# A nanobody on the strands and short helix of a DUF6725 protein

The surface this nanobody covers is a patch of beta strands, a short helix and the loop at the start of the target's chain. It mixes greasy side chains with charged ones and exposed backbone. The target is a DUF6725 family protein from Bifidobacterium, possibly just one domain of it.

Target: MPIPREIPTGARIVARVCEGVDPSDHRMKFRDYVGHVRSWDGHTLEMTRDATANGSRPEQRVTIDVDSIVTIKPVPERPSSRP

Starting nanobody: QVQLVESGGGLVQAGGSLRLSCAVSGRAFRLYAYGWFRQAPGKEREFVAGIFRSNRYPYVADSAKGRFTISRDNAKNSVYLQMDSLKPEDTALYYCAAIYLGIVENFDAEDRYAYWGQGTQVTVSS

The predicted pose of the binder on its target:
């Protein structure tokens, strides 16, 4: 299903977001936002986007309009580093 | 199930304008992206324009860029193709089609569209 009606605050998700059409190959450009939901009201998704693993980008608070969202799916929490 | 009904076709002189409408029945209008395709006599059906979830991400084929505008009205469950500066080579049967949002990657992947209208004829006289 593309977009759930309700998403729990704190859920870890991936939101696939349309960023337009690539003029070179006429394909839709998508970006995946992985992180934790801060709020979802059916129109605006607010989430804390995970930092990159290599540290090149810190966590970011992002606001995403539903009109840009392709799908929202749950993802597992990152595993503990403990054995 | 989604049913699509096109309207707004007709005969128009070159340089004129037409607005095509696609009325989409069914409860799931917002689950789909939409495309317009056309087929001229003796030619393969070709992509004309596509629109994602809202009016934010339209895409128009090169042959119609700058002349055609695709839009959707989610409150009226309708998709539109505004055709300006029409040329005789735009003469064709125009189809509205629906593709599930979860699988859309490009708008010209004709075989991915699950639901098709019966078409509306556009004839542009010189």
């Amino acid at each position: 299903m593309p977009i759930p009606r309700e998403i729990p605050t704190g859920a870890r998700i991936v939101a696939r977001v349309c960023e337009g059409v690539d003029p070179s190959d006429h394909r839709m450009k998508f970006r995946d936002y992985v992180g934790h939901v801060r709020s979802w009201d059916g129109h605006t998704l607010e989430m804390t986007r995970d930092a990159t693993a290599n540290g090149s980008r810190p966590e970011q608070r992002v606001t995403i309009d539903v009109d840009s969202i392709v799908t929202i799916k749950p993802v597992p929490e990152r595993p503990s580093s403990r054995p | 199930q989604v049913q699509l009904v096109e309207s707004g076709g007709g005969l128009v002189q070159a340089g004129g304008s037409l607005r095509l409408s696609c009325a989409v029945s069914g409860r799931a209008f917002r689950l789909y992206a939409y495309g317009w395709f056309r087929q001229a006599p003796g030619k393969e059906r070709e992509f004309v324009a596509g629109i994602f979830r809202s009016n934010r991400y339209p895409y128009v084929a090169d042959s119609a860029k700058g002349r055609f505008t695709i839009s959707r009205d989610n409150a009226k469950n309708s998709v539109y193709l505004q055709m300006d500066s029409l040329k005789p080579e735009d003469t064709a049967l125009y189809y509205c089609a629906a593709i599930y949002l979860g699988i859309v990657e490009n708008f010209d992947a004709e075989d991915r569209y699950a639901y098709w209208g019966q078409g509306t004829q556009v004839t542009v006289s010189s």

Numbering runs sequentially along each chain, without an antibody scheme. All structures and outcomes here are computed, and none is confirmed by experiment.

At the start, CDR1 reaches the target's Pro2, CDR2 spans its strands and helix, and CDR3 lies against its Arg27 and Met28. Each design makes several swaps in the parent, the best binder so far.

## The Pro2 edge and the central patch

Q: With Leu31 to Asp and Leu101 to Ile, is the nanobody predicted to be a stronger binder or a weaker one?

A: Stronger, in the model, and it becomes the parent. In CDR1, Asp31 only grazes the target's Pro2, where leucine rested. In CDR3, Leu101 merely brushed the target's Val70, but Ile101 settles against Pro2, whose nonpolar ring suits it. The binder's Phe107 also reaches the target's Val21.

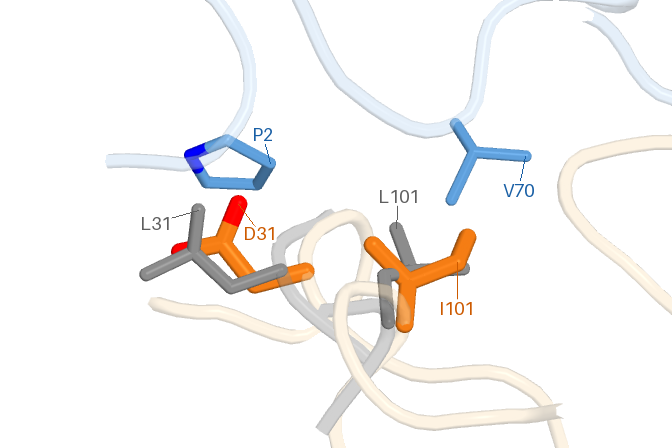
Leu31 to Asp and Leu101 to Ile near Pro2 and Val70, with old side chains gray, new ones orange and target residues blue. The close-ups each come from a single predicted structure, whose polar contacts are dashed; the text follows the consensus of the predictions, so the two can differ.

Q: Could Phe52 to Pro, Arg56 to Tyr and Tyr100 to Val cost the binder some grip?

A: Yes, the predicted grip loosens greatly, and the model cannot place the binder reliably. In the parent, CDR2's Phe52 covers the target's Cys18, Met28, Ile69 and Val70, Arg56 hydrogen-bonds to its Ser68, and Tyr100 leans on its Pro2. Any of these could be missed.

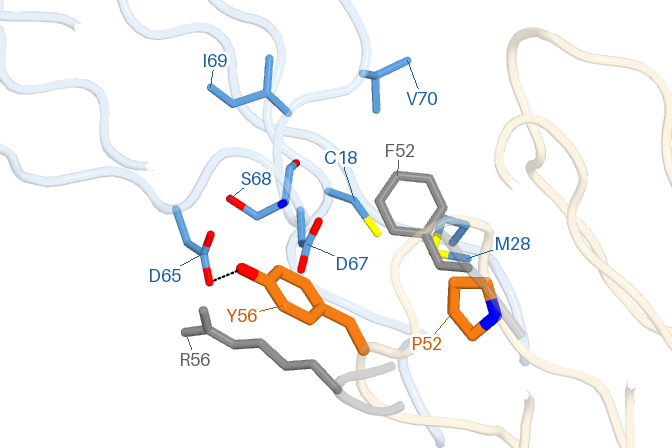
Phe52 to Pro and Arg56 to Tyr beside the target's Cys18, Met28, Ser68 and Val70.

Q: Does binding survive Asp31 to Glu, Tyr59 to Leu and Ile101 to Trp intact?

A: No, it is predicted to weaken, and the pose becomes uncertain. Leucine cannot make CDR2 Tyr59's hydrogen bond to the target's His26, and tryptophan may be too bulky beside its Pro2.

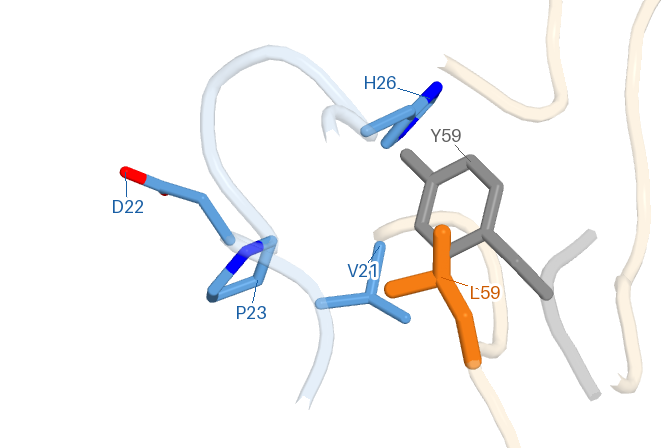
Tyr59 to Leu near the target's Val21 and His26.

Q: Do Phe52 to Tyr and Val104 to Pro strengthen binding?

A: No, modelled binding gets much weaker, with no dependable pose. Tyrosine would bring a hydroxyl into a largely greasy patch, while proline could bend CDR3 where Val104 meets the target's Met28.

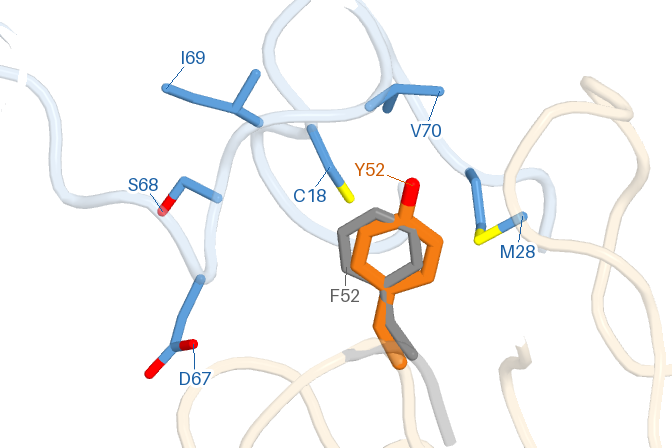
Phe52 to Tyr among the target's Cys18, Met28, Ile69 and Val70.

## Along the strands

Q: Is the variant with Tyr34 to Met, Asn106 to Ser and Phe107 to Tyr predicted to be the better binder?

A: Yes, predicted better, and it is the new parent. Position 34 stays off the target. Ser106 skims the target's Arg27, where asparagine pressed closer, and Tyr107 keeps an aromatic ring on its Val21 and Met28. The gain may lie elsewhere: the binder's Arg30 forms a salt bridge with the target's Asp67, and Phe52 and Arg56 reach its Asp67 and Asp65, respectively.

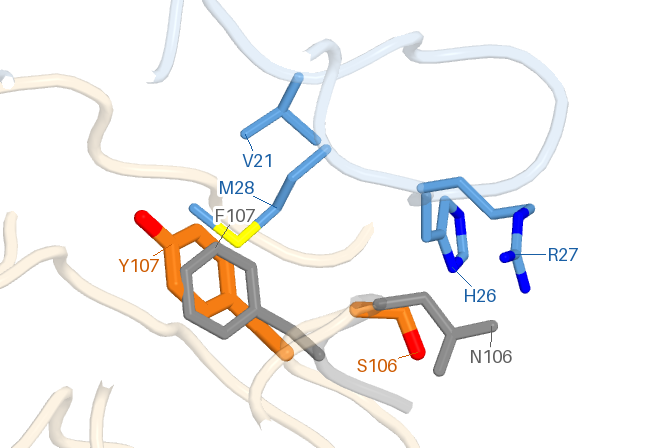
Phe107 to Tyr and Asn106 to Ser by the target's Val21, His26, Arg27 and Met28.

Q: Would Tyr57 to Ile and Ile103 to Asp be a gain or a loss?

A: A predicted loss. CDR2's Tyr57 lies along the target's Cys18 to Gly20 and hydrogen-bonds to Ser68 and the Cys18 backbone. Isoleucine touches Cys18 and Gly20 without those bonds, and the binder's Phe52 loses part of its footprint. Position 103 has no lasting contact either way.

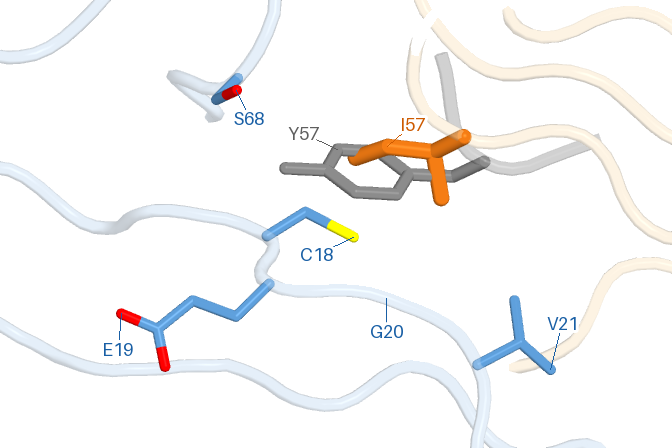
Tyr57 to Ile over the target's Cys18, Gly20 and Ser68.

Q: Do Gly102 to Thr, Glu105 to Gly and Asp108 to Ser make a stronger binder or a weaker one?

A: A stronger one, as computed, and all three carry forward. Thr102 gives CDR3 a side chain against the target's Pro2 and Thr71. Gly105 gives up the salt bridge to the target's Arg27 but keeps the backbone hydrogen bond with Met28, and Ser108 drops a hydrogen bond to His26. Exposed polar pairs compete with water, which may make them cheap to lose.

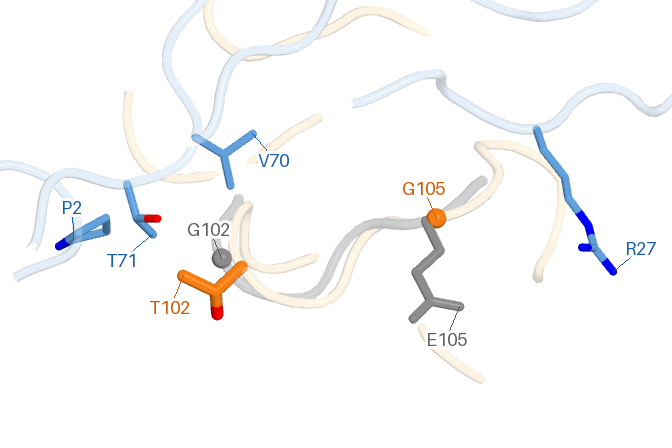
Glu105 to Gly and Gly102 to Thr with the target's Pro2, Arg27 and Thr71.

## CDR2 beside the helix

Q: Could Arg56 to Ile and Ile103 to Asp loosen the binder's hold?

A: No, the predicted hold tightens, making this the parent. Arg56 had a salt bridge to the target's Asp65 and a hydrogen bond to Ser68, whereas Ile56 simply nestles against Asp67 and Ser68. A compact side chain may cost less to hold still than a long, flexible one. Asp103 remains off the target, while Tyr57 lets go of the target's Ser68 and Thr102 of its Pro2.

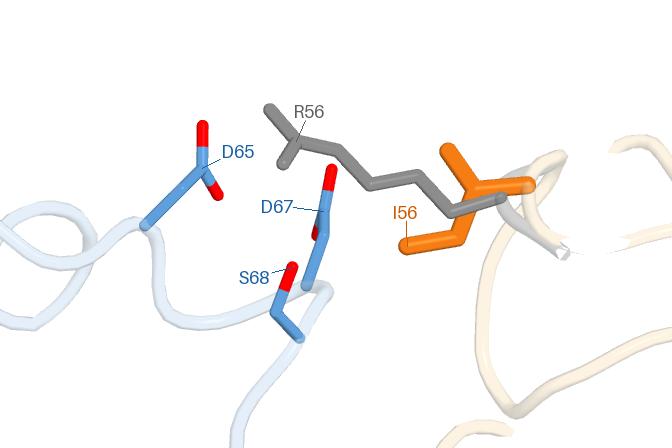
Arg56 to Ile beside the target's Asp65, Asp67 and Ser68.

Q: Does binding come through Arg53 to Ser, Tyr57 to Lys and Val104 to Pro intact?

A: No, it is predicted to weaken sharply, and the model finds no convincing placement. The parent's Arg53 touches the target's Ile3 and Asp67 and hydrogen-bonds to the backbone of Ile69 and Val70. Serine is probably too short for that, though losing Tyr57's ring or adding proline may also matter.

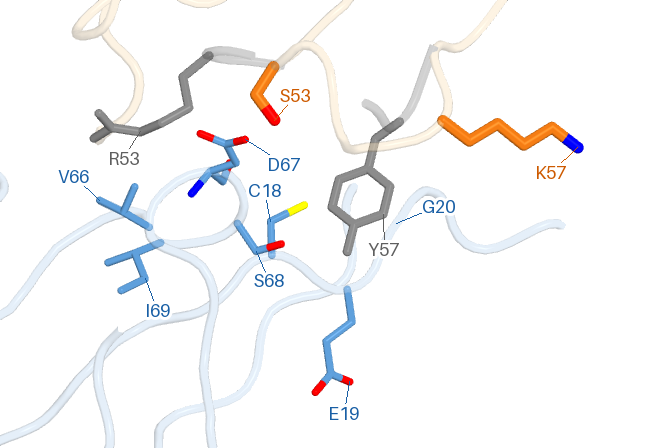
Arg53 to Ser and Tyr57 to Lys, laid onto the parent's pose near the target's Cys18, Asp67 and Ile69.

Q: Do Tyr57 to Ile and Ile99 to Val strengthen binding?

A: No, predicted binding stays about the same, and the parent stands. Ile57 loses the hydrogen bond to the target's Cys18 but touches Cys18 and Ser68, while position 99 makes no contact. New contacts, including the binder's Phe47 on the target's His26, may compensate. Tyrosine at 57 therefore seems replaceable in some settings.

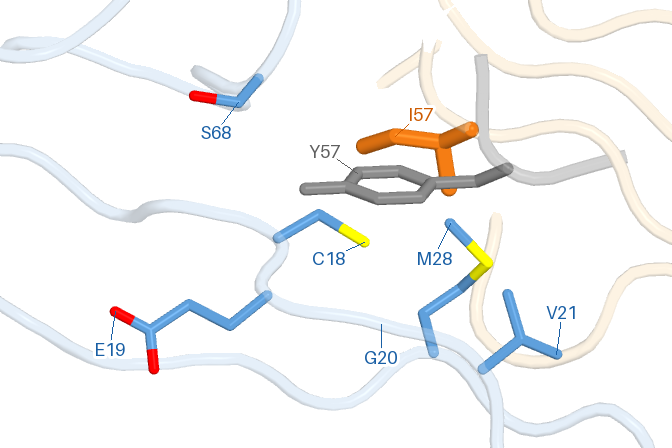
Tyr57 to Ile near the target's Cys18, Gly20 and Ser68.

## CDR3 on and off the interface

Q: Is the variant with Tyr100 to Arg, Tyr107 to Leu and Ala114 to Glu the better binder?

A: No, it is predicted to be far worse. Arg100 leaves the target's Pro2, as does the binder's Asp31. Leu107 still meets the target's Met28, adding Val21 and a backbone bond to His26, and Glu114 touches nothing. Losing the ring against proline is a plausible cause.

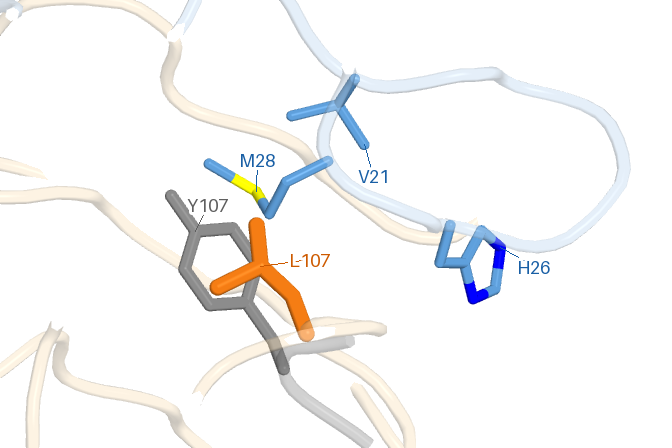
Tyr107 to Leu by the target's Val21, His26 and Met28.

Q: Would Ile99 to Val and Glu110 to Ala be a gain or a loss?

A: A loss, by prediction, though neither position holds the target before or after. The binder's Tyr59 shifts its hydrogen bond from the target's His26 to the Pro23 backbone, and Ile101 leaves Val70. These contacts do not clearly explain the result.

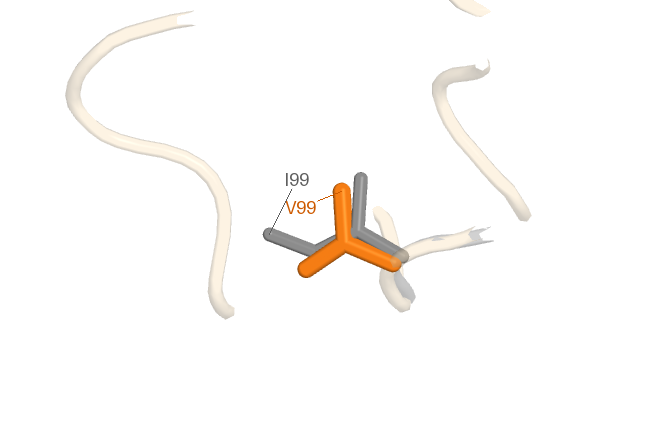
Ile99 to Val, with no target residue close enough to draw.

## Around Cys18, Met28 and Asp67

Q: Do Phe52 to Trp, Tyr57 to Ile and Arg112 to Glu give a stronger binder or a weaker one?

A: A much weaker one, in the model. Trp52 still covers the target's Cys18, Met28 and Val70 and adds a hydrogen bond to the Asp67 backbone. However, Ile57 loses its bond to Cys18 and the binder's Arg53 its bond to Val70, so the larger ring may disturb its neighbours. Position 112 stays clear of the target.

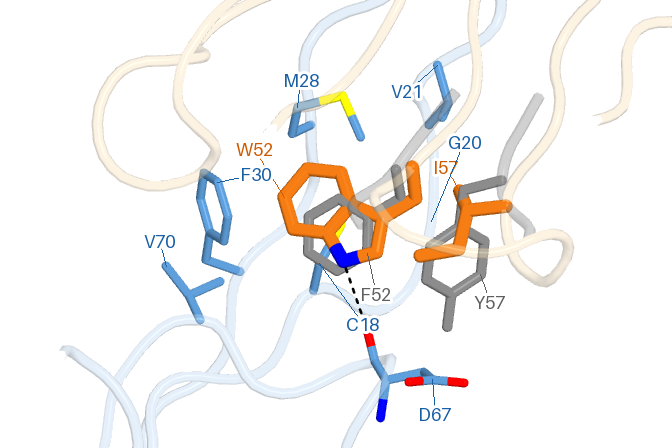
Phe52 to Trp and Tyr57 to Ile against the target's Cys18, Met28 and Val70.

Q: Could Phe52 to Thr, Tyr57 to Arg and Gly105 to Arg cost the binder some grip?

A: Yes, a great deal, by prediction, and no trustworthy pose remains. Both rings over the target's Cys18 disappear, and a long side chain arrives where CDR3's backbone pairs with its Met28.

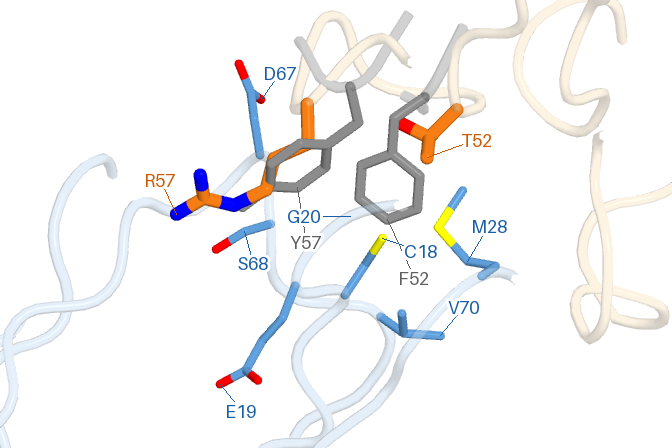
Tyr57 to Arg and Phe52 to Thr near the target's Cys18, Gly20, Met28 and Val70.

Q: Does binding survive Asp31 to Glu and Ile56 to Arg intact?

A: No, computed binding weakens. Arg56 restores the salt bridge to the target's Asp65, but Glu31 only brushes its Pro2. The binder's Tyr100 also slips off Pro2, and Phe52 off Val70. The charge pair apparently cannot repay the lost packing.

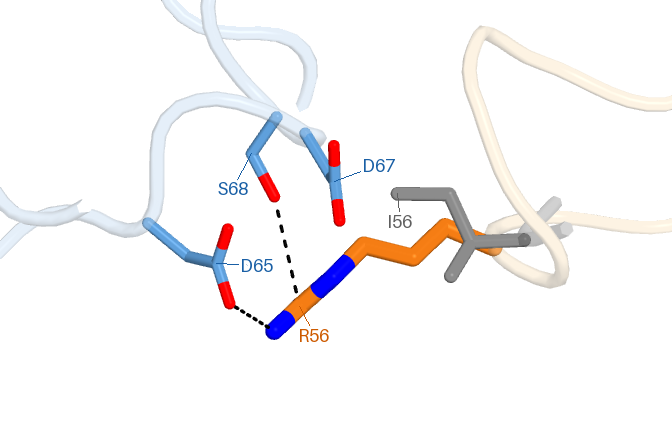
Ile56 to Arg beside the target's Asp65, Asp67 and Ser68.

Q: Do Val104 to Ile and Glu110 to Ala strengthen binding?

A: No, the prediction is about level, so neither is kept. The larger Ile104 sits more firmly on the target's Met28, and Ala110 makes no contact. The binder's Phe52 leaves the target's Val70, perhaps cancelling any benefit.

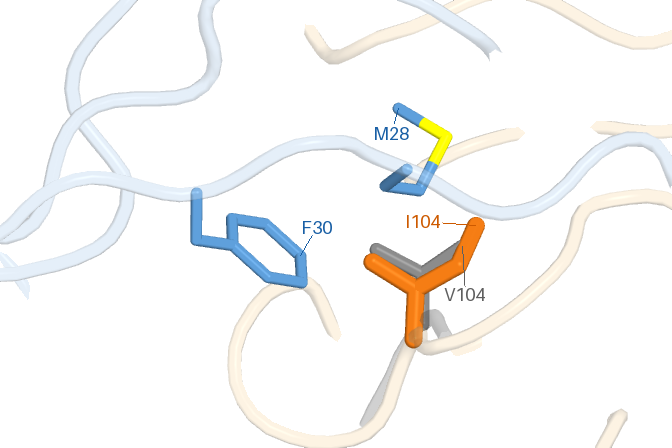
Val104 to Ile near the target's Met28 and Phe30.

Q: Is the variant with Phe52 to Val, Ser106 to Val and Tyr107 to Leu the better binder?

A: No, predicted worse. Of phenylalanine's broad footprint, Val52 keeps only the target's Met28. Val106 meets the target's His26, and Leu107 trades Met28 for Val21 and a backbone bond to His26. Those additions seem insufficient to offset the thinner centre.

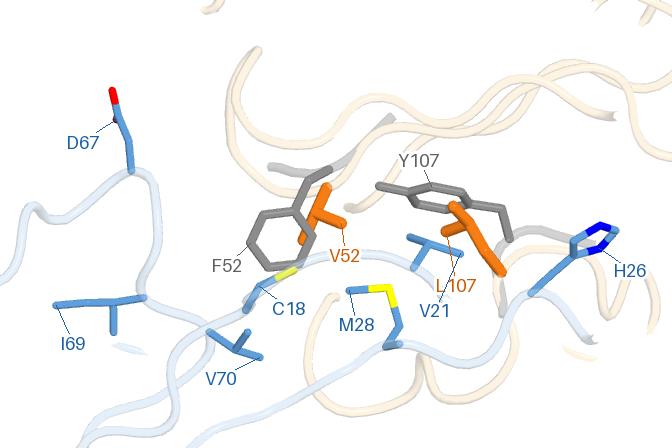
Phe52 to Val and Tyr107 to Leu around the target's Val21, His26, Met28 and Val70.

Q: Would Tyr57 to Arg, Tyr100 to Asn and Gly105 to Tyr be a gain or a loss?

A: A large predicted loss. Arg57 keeps the hydrogen bond to the target's Cys18 and adds one to Ser68, while Tyr105 keeps its backbone pairing and reaches the target's Phe30. But Asn100 and Ile101 both leave the target's Pro2, pointing to that edge as a likely weakness.

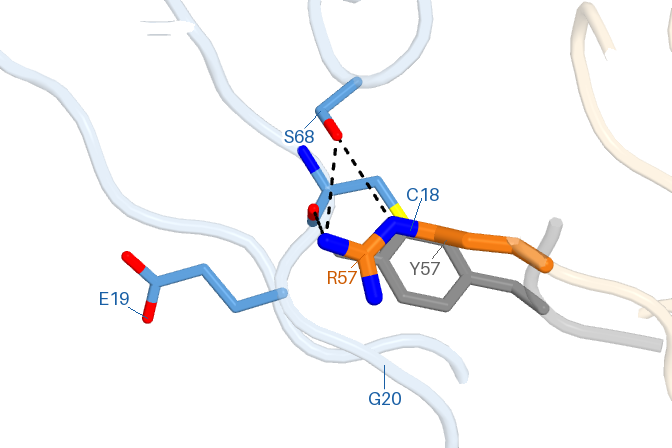
Tyr57 to Arg along the target's Cys18, Glu19 and Ser68.

Q: Do Ala28 to Thr, Tyr57 to Ile and Tyr100 to Ser make a stronger binder or a weaker one?

A: A weaker one, as modelled. The binder's position 28 stays off the target, and Ile57 again lacks the bond to the target's Cys18. Ser100 and Asp31 both lose the target's Pro2. Since Ile57 is tolerated in another design, the missing ring at 100 is the likelier cause.

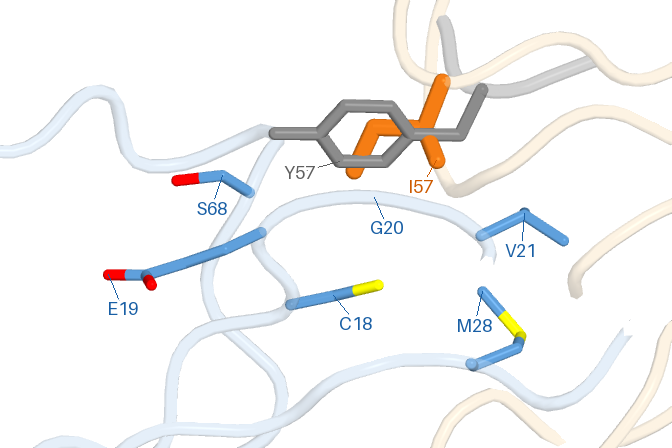
Tyr57 to Ile beside the target's Cys18, Glu19 and Gly20.

## What this target wants

The overall best is the design that introduces Ile56 alongside Asp103. It also carries Asp31, Met34, Ile101, Thr102, Gly105, Ser106, Tyr107 and Ser108, and is predicted to bind far better than the start, with a confidently modelled interface.

Final nanobody: QVQLVESGGGLVQAGGSLRLSCAVSGRAFRDYAMGWFRQAPGKEREFVAGIFRSNIYPYVADSAKGRFTISRDNAKNSVYLQMDSLKPEDTALYYCAAIYITDVGSYSAEDRYAYWGQGTQVTVSS

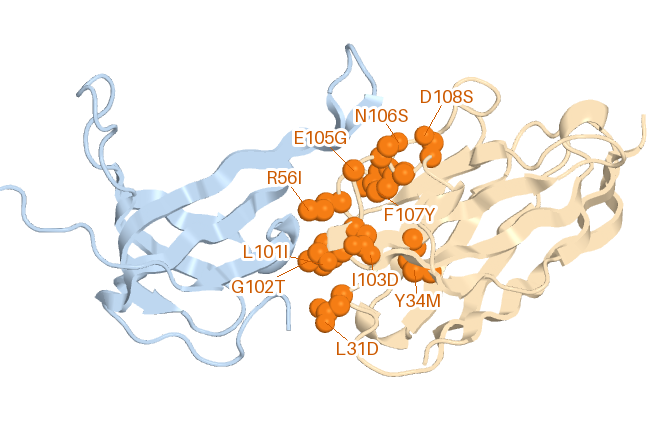
The final complex, with the target pale blue, the binder pale orange and side chains that differ from the start as orange spheres.

Because swaps always come in groups, lessons about single positions are inferences. The predictions favor phenylalanine at binder position 52, over the target's Cys18, Met28 and Val70, and tyrosine at 100 with isoleucine at 101 against its Pro2. Every design that replaces Phe52 or Tyr100 fares worse.

Around the helix, they favor Arg53 reaching the target's backbone, Arg30 pairing with its Asp67, and a compact isoleucine at 56. Along the strands, they favor Tyr57 on Cys18, though isoleucine can pass, Tyr59 on His26, and both Tyr107's ring and the backbone of 105 on Met28.

They argue against resizing the ring at 52, putting a small or non-aromatic residue at 100, and probably proline at 104. Salt bridges to the target's Arg27 and Asp65 appear dispensable, and are not worth trading for close packing on Pro2 and the central patch.